The starting design is an antibody Fv that sits mainly against the N-terminus and a nearby loop of its target, a putative oxidoreductase from Enterobacterales. The heavy chain (HC) meets both segments, largely through polar side chains, while the light chain (LC) lays aromatic rings on and beside the loop. The structures described here are models, and every effect on binding is computed from them rather than measured.

Target sequence: MNDKIRVGLIGYGYASKTFHAPLIMGTPGLELAAVSSSDETKVKADWPAVSVVSEPRHLFNDPHIDLTRDPDAQRYPFPAGESRVGSR

Starting design: VH: QVQLVESGGGVVRPGRSLRLSCAASGFTSSNYRDNWVRQAPGKGLEWVAYINSLVNKIQYRDSVKGRFTISRDDSKNTLYLQMNSLRTEDTAVYYCARREKRTWDETDREIITVVWGLGTTVTVSS VL: DIVMTQSPLSLSVTPGEPASISCRSSQSLLSHYGKNYLDWYLQKPGHSPQLLIYLASDRASGVPDRFSGSGSGTEYTLKISRVEAEDVGVYYCMQSLRFPFTFGQGTKLEIK

Co-folded model of the target and the binder:
Amino acid sequence: MNDKIRVGLIGYGYASKTFHAPLIMGTPGLELAAVSSSDETKVKADWPAVSVVSEPRHLFNDPHIDLTRDPDAQRYPFPAGESRVGSR
Amino acid sequence: QVQLVESGGGVVRPGRSLRLSCAASGFTSSNYRDNWVRQAPGKGLEWVAYINSLVNKIQYRDSVKGRFTISRDDSKNTLYLQMNSLRTEDTAVYYCARREKRTWDETDREIITVVWGLGTTVTVSS
Amino acid sequence: DIVMTQSPLSLSVTPGEPASISCRSSQSLLSHYGKNYLDWYLQKPGHSPQLLIYLASDRASGVPDRFSGSGSGTEYTLKISRVEAEDVGVYYCMQSLRFPFTFGQGTKLEIK
């Protein structure tokens, strides 16, 4: 009955598939609403109801996504001058 | 019994600043999305800015980006719009609007409510 | 930006007769979730807007059933089965599929 926080997940590689997506779906109060991936089929095979978009900007620009998560944002620093996900 | 009330409008010269407030009362949900929407005299509605209750998602229309800042103070149940470097084309009635969604898990039915404030008038003229 | 185009921009209706307002979007409003993110609002004279229809066809709480919405993709219609004096005002469609949110130009409904 309570409204859930709709999460967008950037990328669907190993970490997203094995850790982040299952964690989001298993966390009370969260739901995985969308994933950005170049390969829709691999996302839909695991999560048929999850929306797939081609680029991360489509998650950020979607009013129906409350929180966007980038599993890779903390592995390596972005190059100087590049916009960071958290700056938006 | 839900209500939004804007304040802080006025008459100012171009280049000046104003801060609009939108006081919320009677709402029970902690997951909502607030917007500022404006209406120039005799014109239609124009979306200005958006903030969700998590504060990590904020969006502006391009013409106000860099000049306007939307923010929220949860302890006061108040939404703000800081408007800097005002221009004559910013002249409008400014509304705050709160959008809430409730989902019934059993049916996937979404119920949307949108509450609008009464509006506050901003006039920017030389 | 998604451009929203309404027609007609003005409508004069005899009380008790039907009215129909059209809204066209420059891009499909059908989301990956299978929902059409199109709202209809009414702004009565001297008042702030109020939500009539969301998700193209769902009536907001307290809205009489003489109001109905339909459409999908890029074409949407608001119908009033029997216009009443209290229906006077300006009707706006709005898309909420993606930022920036955009409104149609408005349709002024008057009683003749």
């Amino acid at each position: 009955m309570n409204d859930k926080i709709r999460v967008g997940l950037i990328g669907y590689g190993y970490a997203s598939k094995t850790f982040h997506a299952p964690l989001i779906m298993g966390t009370p109060g969260l739901e995985l609403a969308a994933v950005s991936s170049s390969d829709e089929t691999k996302v839909k095979a695991d999560w048929p109801a999850v929306s797939v978009v081609s680029e991360p900007r489509h998650l950020f620009n979607d009013p129906h996504i409350d929180l966007t998560r980038d599993p890779d944002a903390q592995r390596y620093p972005f190059p100087a001058g590049e916009s960071r996900v958290g700056s938006r | 019994q839900v209500q939004l009330v804007e304040s802080g409008g006025g008459v100012v010269r171009p280049g000046r600043s104003l801060r609009l407030s939108c006081a919320a009362s009677g709402f029970t949900s902690s997951n909502y999305r607030d917007n500022w929407v404006r209406q120039a005299p005799g014109k239609g509605l124009e979306w200005v800015a958006y903030i969700n209750s998590l504060v990590n998602k904020i969006q502006y229309r391009d013409s106000v980006k860099g000049r306007f800042t939307i923010s929220r103070d949860d302890s006061k149940n108040t939404l703000y719009l800081q408007m800097n470097s005002l221009r004559t084309e910013d002249t409008a009635v400014y509304y705050c609007a709160r959008r809430e969604k409730r989902t019934w898990d059993e049916t996937d039915r979404e119920i949307i409510t949108v509450v609008w404030g009464l509006g506050t008038t901003v006039t920017v003229s030389s | 930006d998604i451009v929203m185009t309404q027609s007609p921009l003005s409508l004069s209706v005899t009380p008790g007769e039907p009215a129909s307002i059209s809204c066209r979007s420059s891009q499909s409003l059908l989301s990956h979730y299978g929902k059409n993110y199109l709202d209809w609002y009414l702004q009565k004279p001297g008042h702030s807007p109020q939500l009539l229809i969301y998700l193209a066809s769902d009536r907001a709480s307290g809205v009489p059933d003489r109001f109905s919405g339909s459409g999908s993709g890029t074409e949407y219609t608001l119908k009033i089965s029997r216009v009443e004096a209290e229906d006077v005002g300006v009707y706006y469609c709005m898309q909420s599929l993606r930022f920036p949110f955009t409104f149609g130009q408005g349709t002024k409904l008057e009683i003749k």

Numbering is sequential along each chain, and residues without an HC or LC label belong to the target. HC R33 forms salt bridges with D3 and D66, HC K57 hydrogen-bonds to the target's backbone, and HC L54 rests on I5. LC Y37, LC F99 and LC F101 gather around P63 and H64.

## Round 1

HC N31S/LC F99Y alters an asparagine hydrogen-bonded to D3 and a ring lying against N61 and P63. The variant ranks worse than the start. It cannot be placed reliably, and neither edit can be singled out.

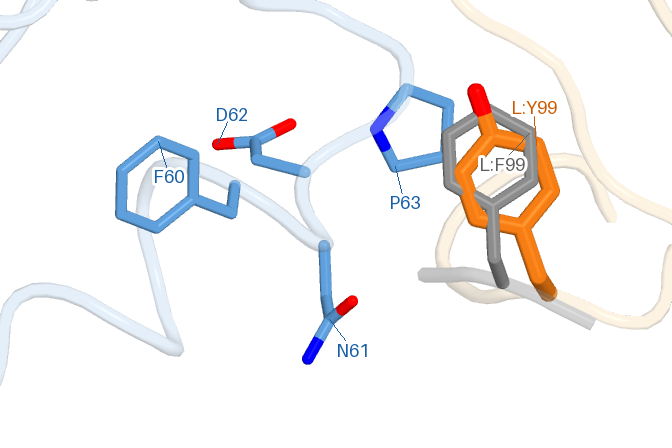
LC F99Y near N61 and P63, with the old side chain gray, the new one orange and target residues blue. The close-ups each come from a single predicted structure, whose polar contacts are dashed; some don't hold up in repeat predictions, and the text doesn't count them.

## Round 2

HC K57W replaces the lysine that hydrogen-bonds to the backbone of F60, D62 and I65. Computed binding goes down sharply. No dependable structure emerges, but an indole probably cannot serve several carbonyls as an ammonium group does.

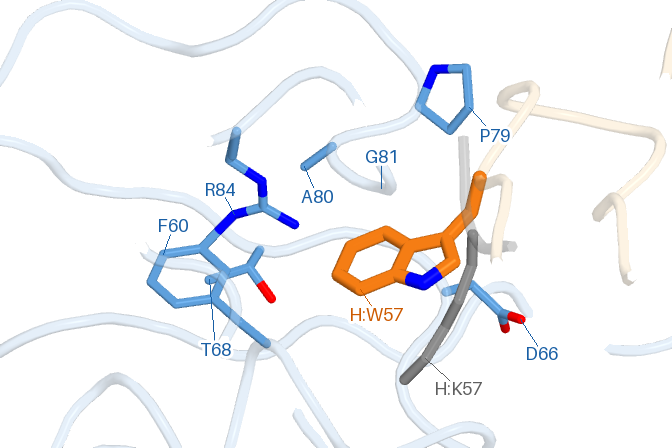
HC K57W with F60, D66 and T68.

## Round 3

HC I58V/LC Y37I shortens an isoleucine with no stable target contact and removes a ring resting on H64. The pair ranks far worse. Losing the ring is the likelier cause, though the edits are not separated and the geometry is uncertain.

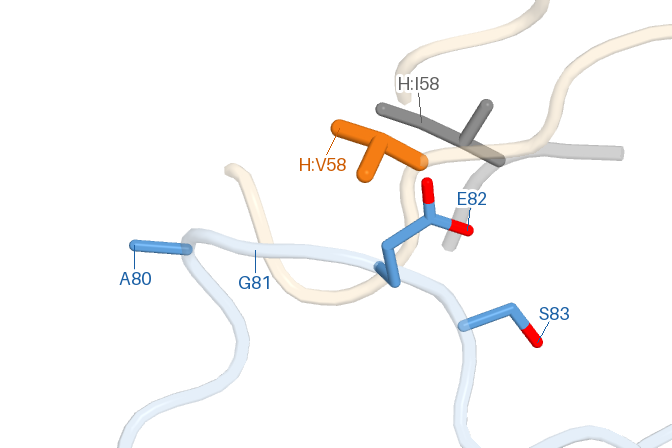
HC I58V with A80, G81, E82 and S83.

## Round 4

HC K57N/LC F101Y changes the backbone-binding lysine and a phenylalanine against P63. This design is predicted to bind much more weakly. Its placement is unresolved; asparagine may fall short of the carbonyls, or the added hydroxyl may fit poorly.

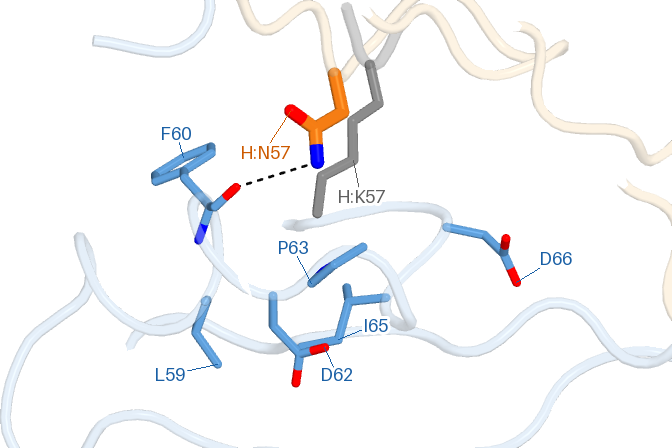
HC K57N with F60, D62 and I65.

## Round 5

In LC Y33W/LC S96D, the old tyrosine touches A33 and S51 and hydrogen-bonds to D62, while the serine's backbone bonds to H64. The variant ranks better and becomes the running best. Tryptophan spreads onto R6, H64 and I65 and bonds to the A33 backbone. Aspartate keeps the H64 bond, although LC F99 loses its backbone bond to N61. Either broader packing or the added negative charge could explain the gain.

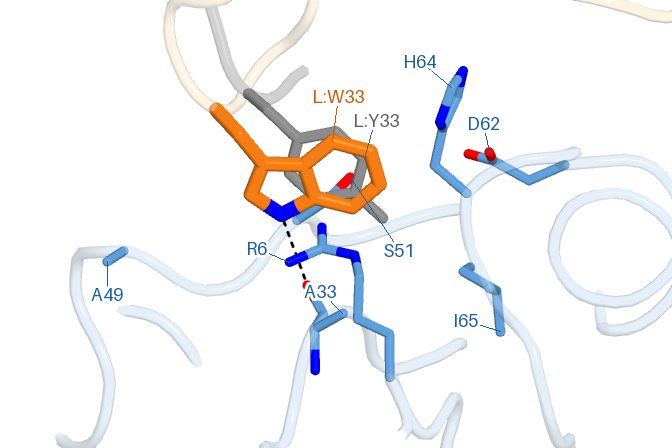
LC Y33W with R6, A33, S51, D62, H64 and I65.

## Round 6

HC R33N replaces an arginine that now bonds to the P63 backbone and pairs with D66. Computed binding drops steeply. The model is too uncertain to show contacts, but a short, neutral amide cannot keep the salt bridge, a probable cause.

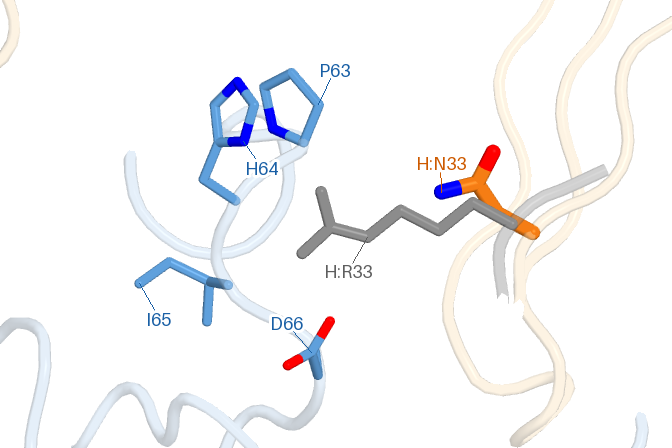
HC R33N with P63, H64 and D66.

## Round 7

HC K57Y/LC R98F puts rings in place of the lysine, here bonded to the backbone of L59, F60, D62 and I65, and an arginine that grazes P63. The result ranks far worse. No clear arrangement is found, though the decline fits the earlier lysine replacements.

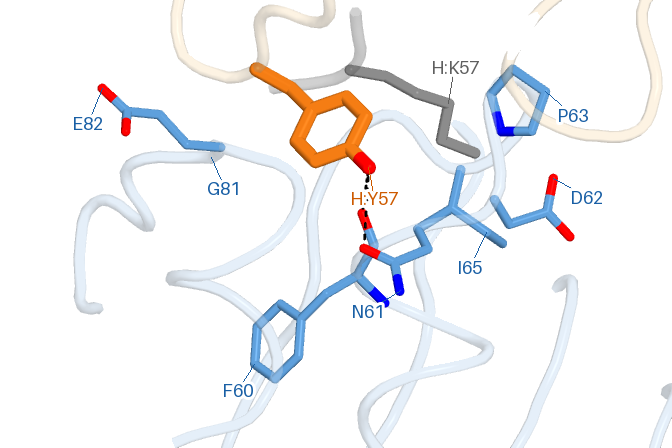
HC K57Y with F60, D62 and I65.

## Round 8

HC R33E/HC R102H reverses the charge facing D66 and changes an arginine lying on M1. Much weaker binding is predicted. Without a trustworthy structure, repulsion between glutamate and D66 is only a plausible reason, and the histidine may contribute.

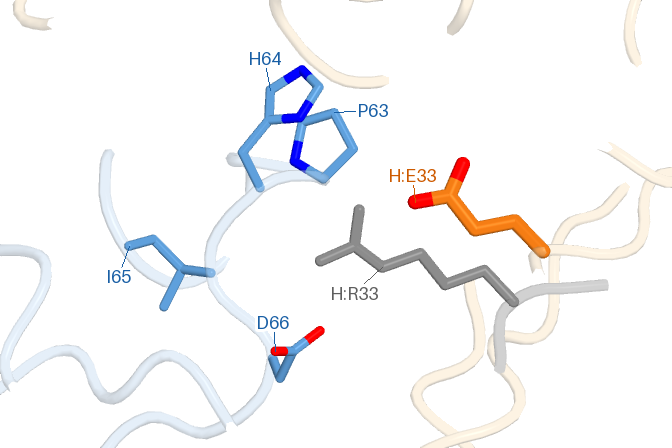
HC R33E with P63, H64 and D66.

## Round 9

HC L54A trims a leucine that now lies against D66 and L67. It ranks far below the running best. The complex is poorly defined, but a methyl group presumably leaves this patch uncovered.

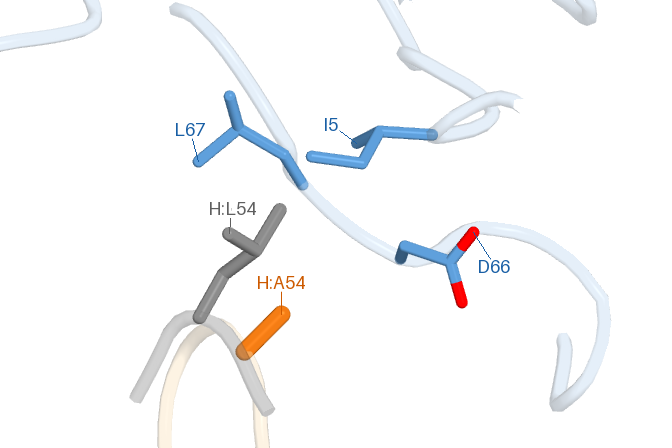
HC L54A with I5, D66 and L67.

## Round 10

HC L54I exchanges the same leucine for its isomer. Computed binding is essentially unchanged, and the running best keeps leucine. Isoleucine touches I5 and D66, and LC F99 regains its N61 bond. An aliphatic group of this size appears sufficient.

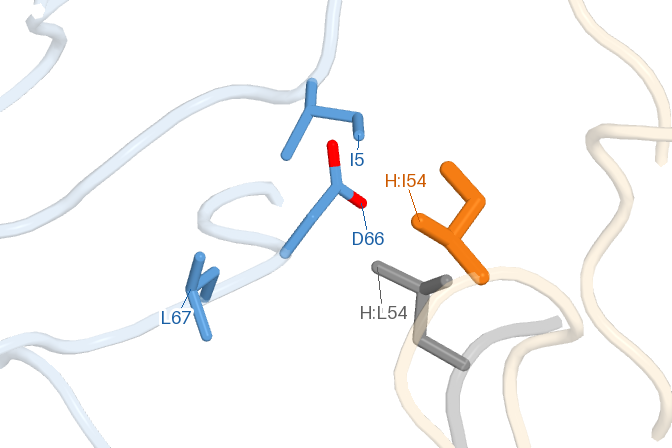
HC L54I with I5, D66 and L67.

## Round 11

HC K101R/LC H32I changes a lysine near the like-charged R6 and a histidine touching S51. The design is predicted to bind more tightly, and both edits are carried forward. Arginine remains near R6 but now packs against it and forms a salt bridge with E31, which may offset the repulsion. Isoleucine keeps the S51 contact and adds a hydrogen bond through its backbone. HC S30 and HC N31 also gain bonds to D3 and D66, respectively, so the benefit may have several sources.

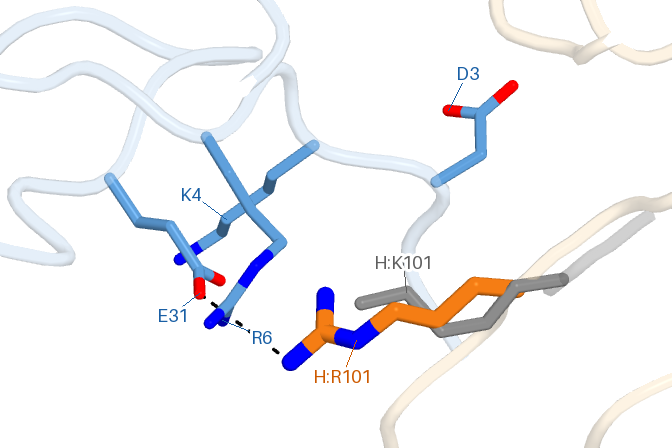
HC K101R with R6 and E31.

## Round 12

HC R33F/LC D96N replaces the arginine engaging H64 and D66 and the aspartate whose backbone bonds to H64. Computed binding goes down. Phenylalanine rests on H64, asparagine adds a bond to it, and HC E110 pairs with R6. These gains apparently fail to repay the losses, which include the D66 salt bridge and the bond from HC N31 to D66.

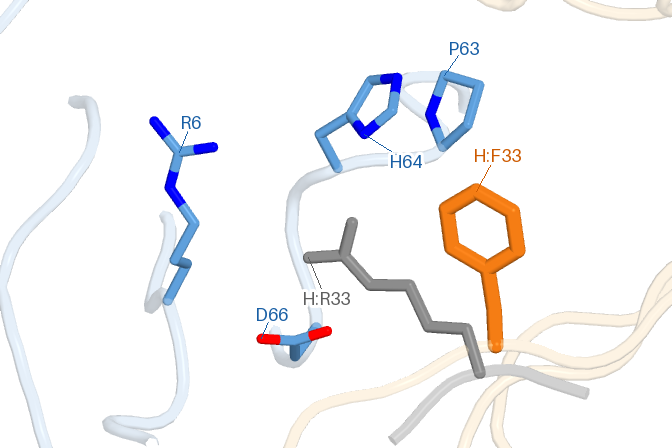
HC R33F with R6, H64 and D66.

## Round 13

HC T103N/HC W104A alters a threonine joined backbone to backbone with N2 and a tryptophan lying on M1. The variant ranks worse. The backbone bond survives, whereas alanine makes no lasting contact, pointing to lost packing on M1 as the likelier cause.

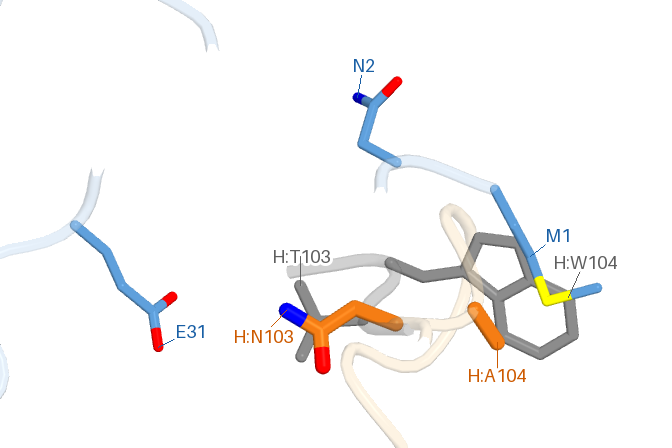
HC T103N/HC W104A with M1, N2 and E31.

## Round 14

HC L54Y/LC L97F enlarges two leucines, the first against I5, D66 and L67, the second just brushing P63 and H64. Computed binding falls a long way. Tyrosine retains only I5, phenylalanine stays peripheral, and HC R102 loses contact with N2 and D3. The tyrosine ring probably fits its patch poorly.

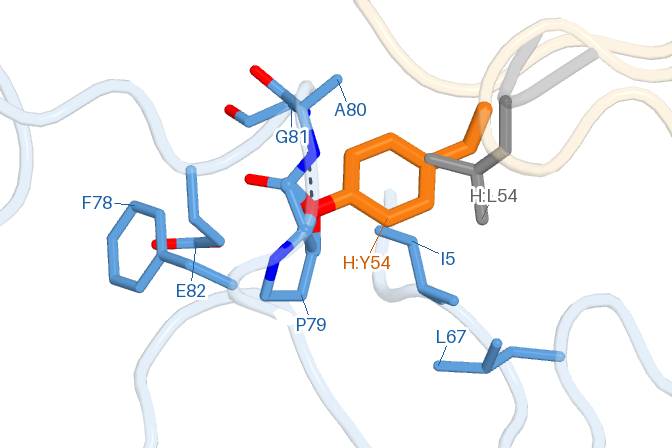
HC L54Y with I5, L67 and F78.

## Round 15

HC K57F/LC W33Y replaces the backbone-binding lysine and the tryptophan spanning R6, A33 and the loop around H64. The pair is predicted to bind more weakly. Phenylalanine touches G86 and S87 instead of the loop, while tyrosine recovers its D62 bond. The lysine's missing hydrogen bonds are the likely cost.

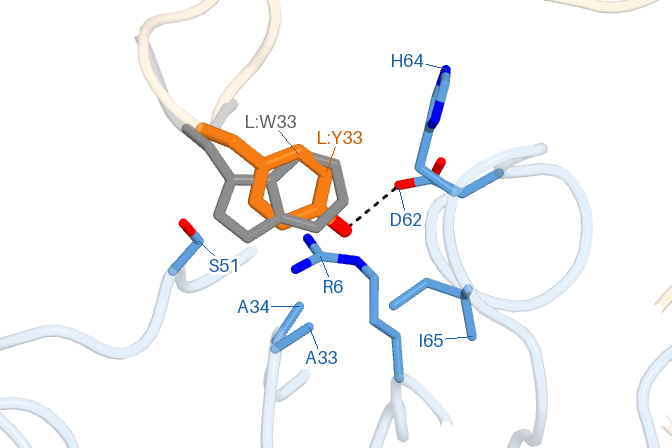
LC W33Y with A33, S51, D62 and H64.

## Round 16

HC V55I lengthens a valine that has no consistent contact with the target. It ranks far worse. Isoleucine makes none either, but its neighbors HC L54 and HC N56 lose their hold on D66. A shift of the binder's loop is possible, although direct contacts do not explain so large an effect.

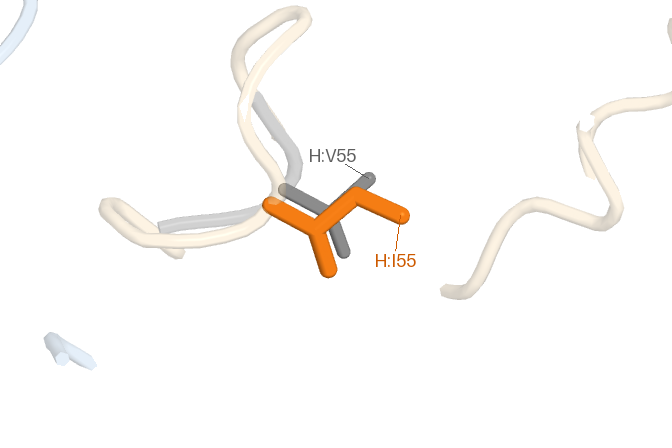
HC V55I, with no target residue near enough to draw.

## Round 17

HC L54N puts a polar amide where leucine covers I5, D66 and L67. Predicted binding is far weaker. Asparagine bonds to the D66 backbone, but the packing disappears, as does the bond from HC N56 to that backbone. Nonpolar contact seems to matter more here than a hydrogen bond.

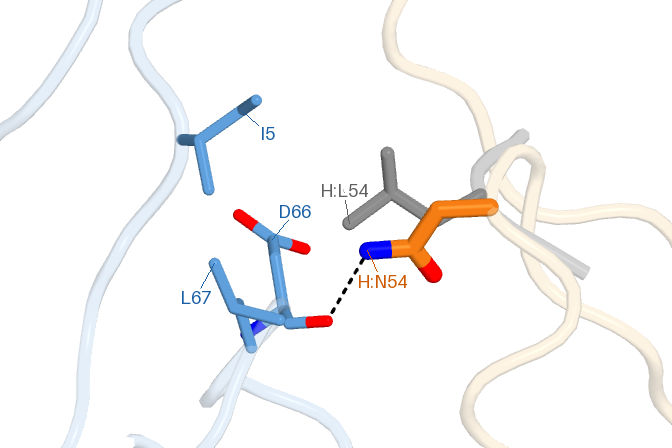
HC L54N with I5, D66 and L67.

## Round 18

LC W33Y, now alone, replaces the tryptophan touching R6, A33, D62, H64 and I65. Computed binding goes up, and the edit is kept. Tyrosine covers A33, S51 and D62 and hydrogen-bonds to D62, which may be worth more than broad packing. This suggests that LC S96D drove the gain in round 5, although the surroundings have since changed, and that HC K57F caused the loss in round 15.

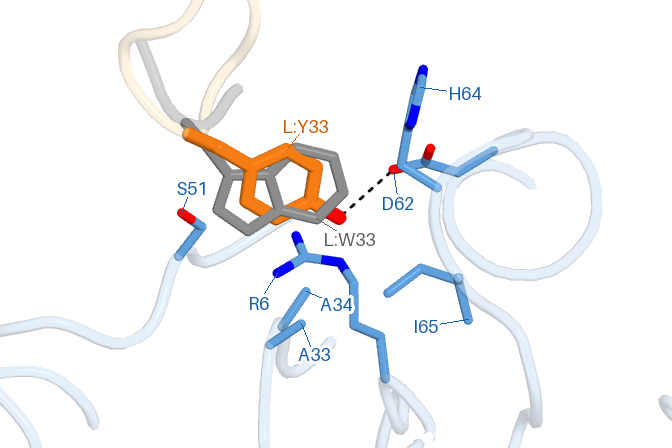
LC W33Y with A33, S51, D62 and H64.

## The resulting design

The best design overall carries HC K101R/LC H32I/LC S96D. It ranks far better than the start, and its interface is predicted with moderate confidence.

Final design: VH: QVQLVESGGGVVRPGRSLRLSCAASGFTSSNYRDNWVRQAPGKGLEWVAYINSLVNKIQYRDSVKGRFTISRDDSKNTLYLQMNSLRTEDTAVYYCARRERRTWDETDREIITVVWGLGTTVTVSS VL: DIVMTQSPLSLSVTPGEPASISCRSSQSLLSIYGKNYLDWYLQKPGHSPQLLIYLASDRASGVPDRFSGSGSGTEYTLKISRVEAEDVGVYYCMQDLRFPFTFGQGTKLEIK

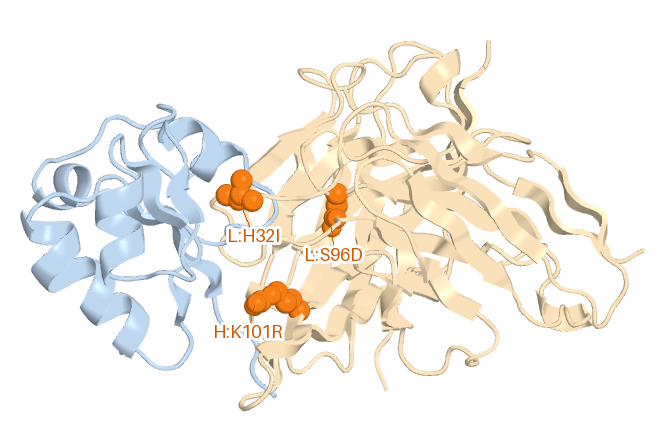
The whole final complex, with the target pale blue, the binder pale orange and side chains that differ from the start as orange spheres.

The predictions favor a binder that holds the target from F60 to L67 with three kinds of side chain: lysine at HC 57 for the backbone carbonyls, arginine at HC 33 for D66, and leucine or isoleucine at HC 54 for the adjoining nonpolar patch. At LC 33, tyrosine bonded to D62 is preferred to tryptophan in the final setting. Evidence from paired edits, which is less certain, supports arginine at HC 101 for E31, isoleucine at LC 32, aspartate at LC 96, and rings at LC 37 and HC 104 against H64 and M1.

The predictions disfavor removing the positive charge at HC 33 or HC 57, placing a small, polar or aromatic residue at HC 54, and enlarging HC V55 to isoleucine, even though that position makes no steady contact with the target.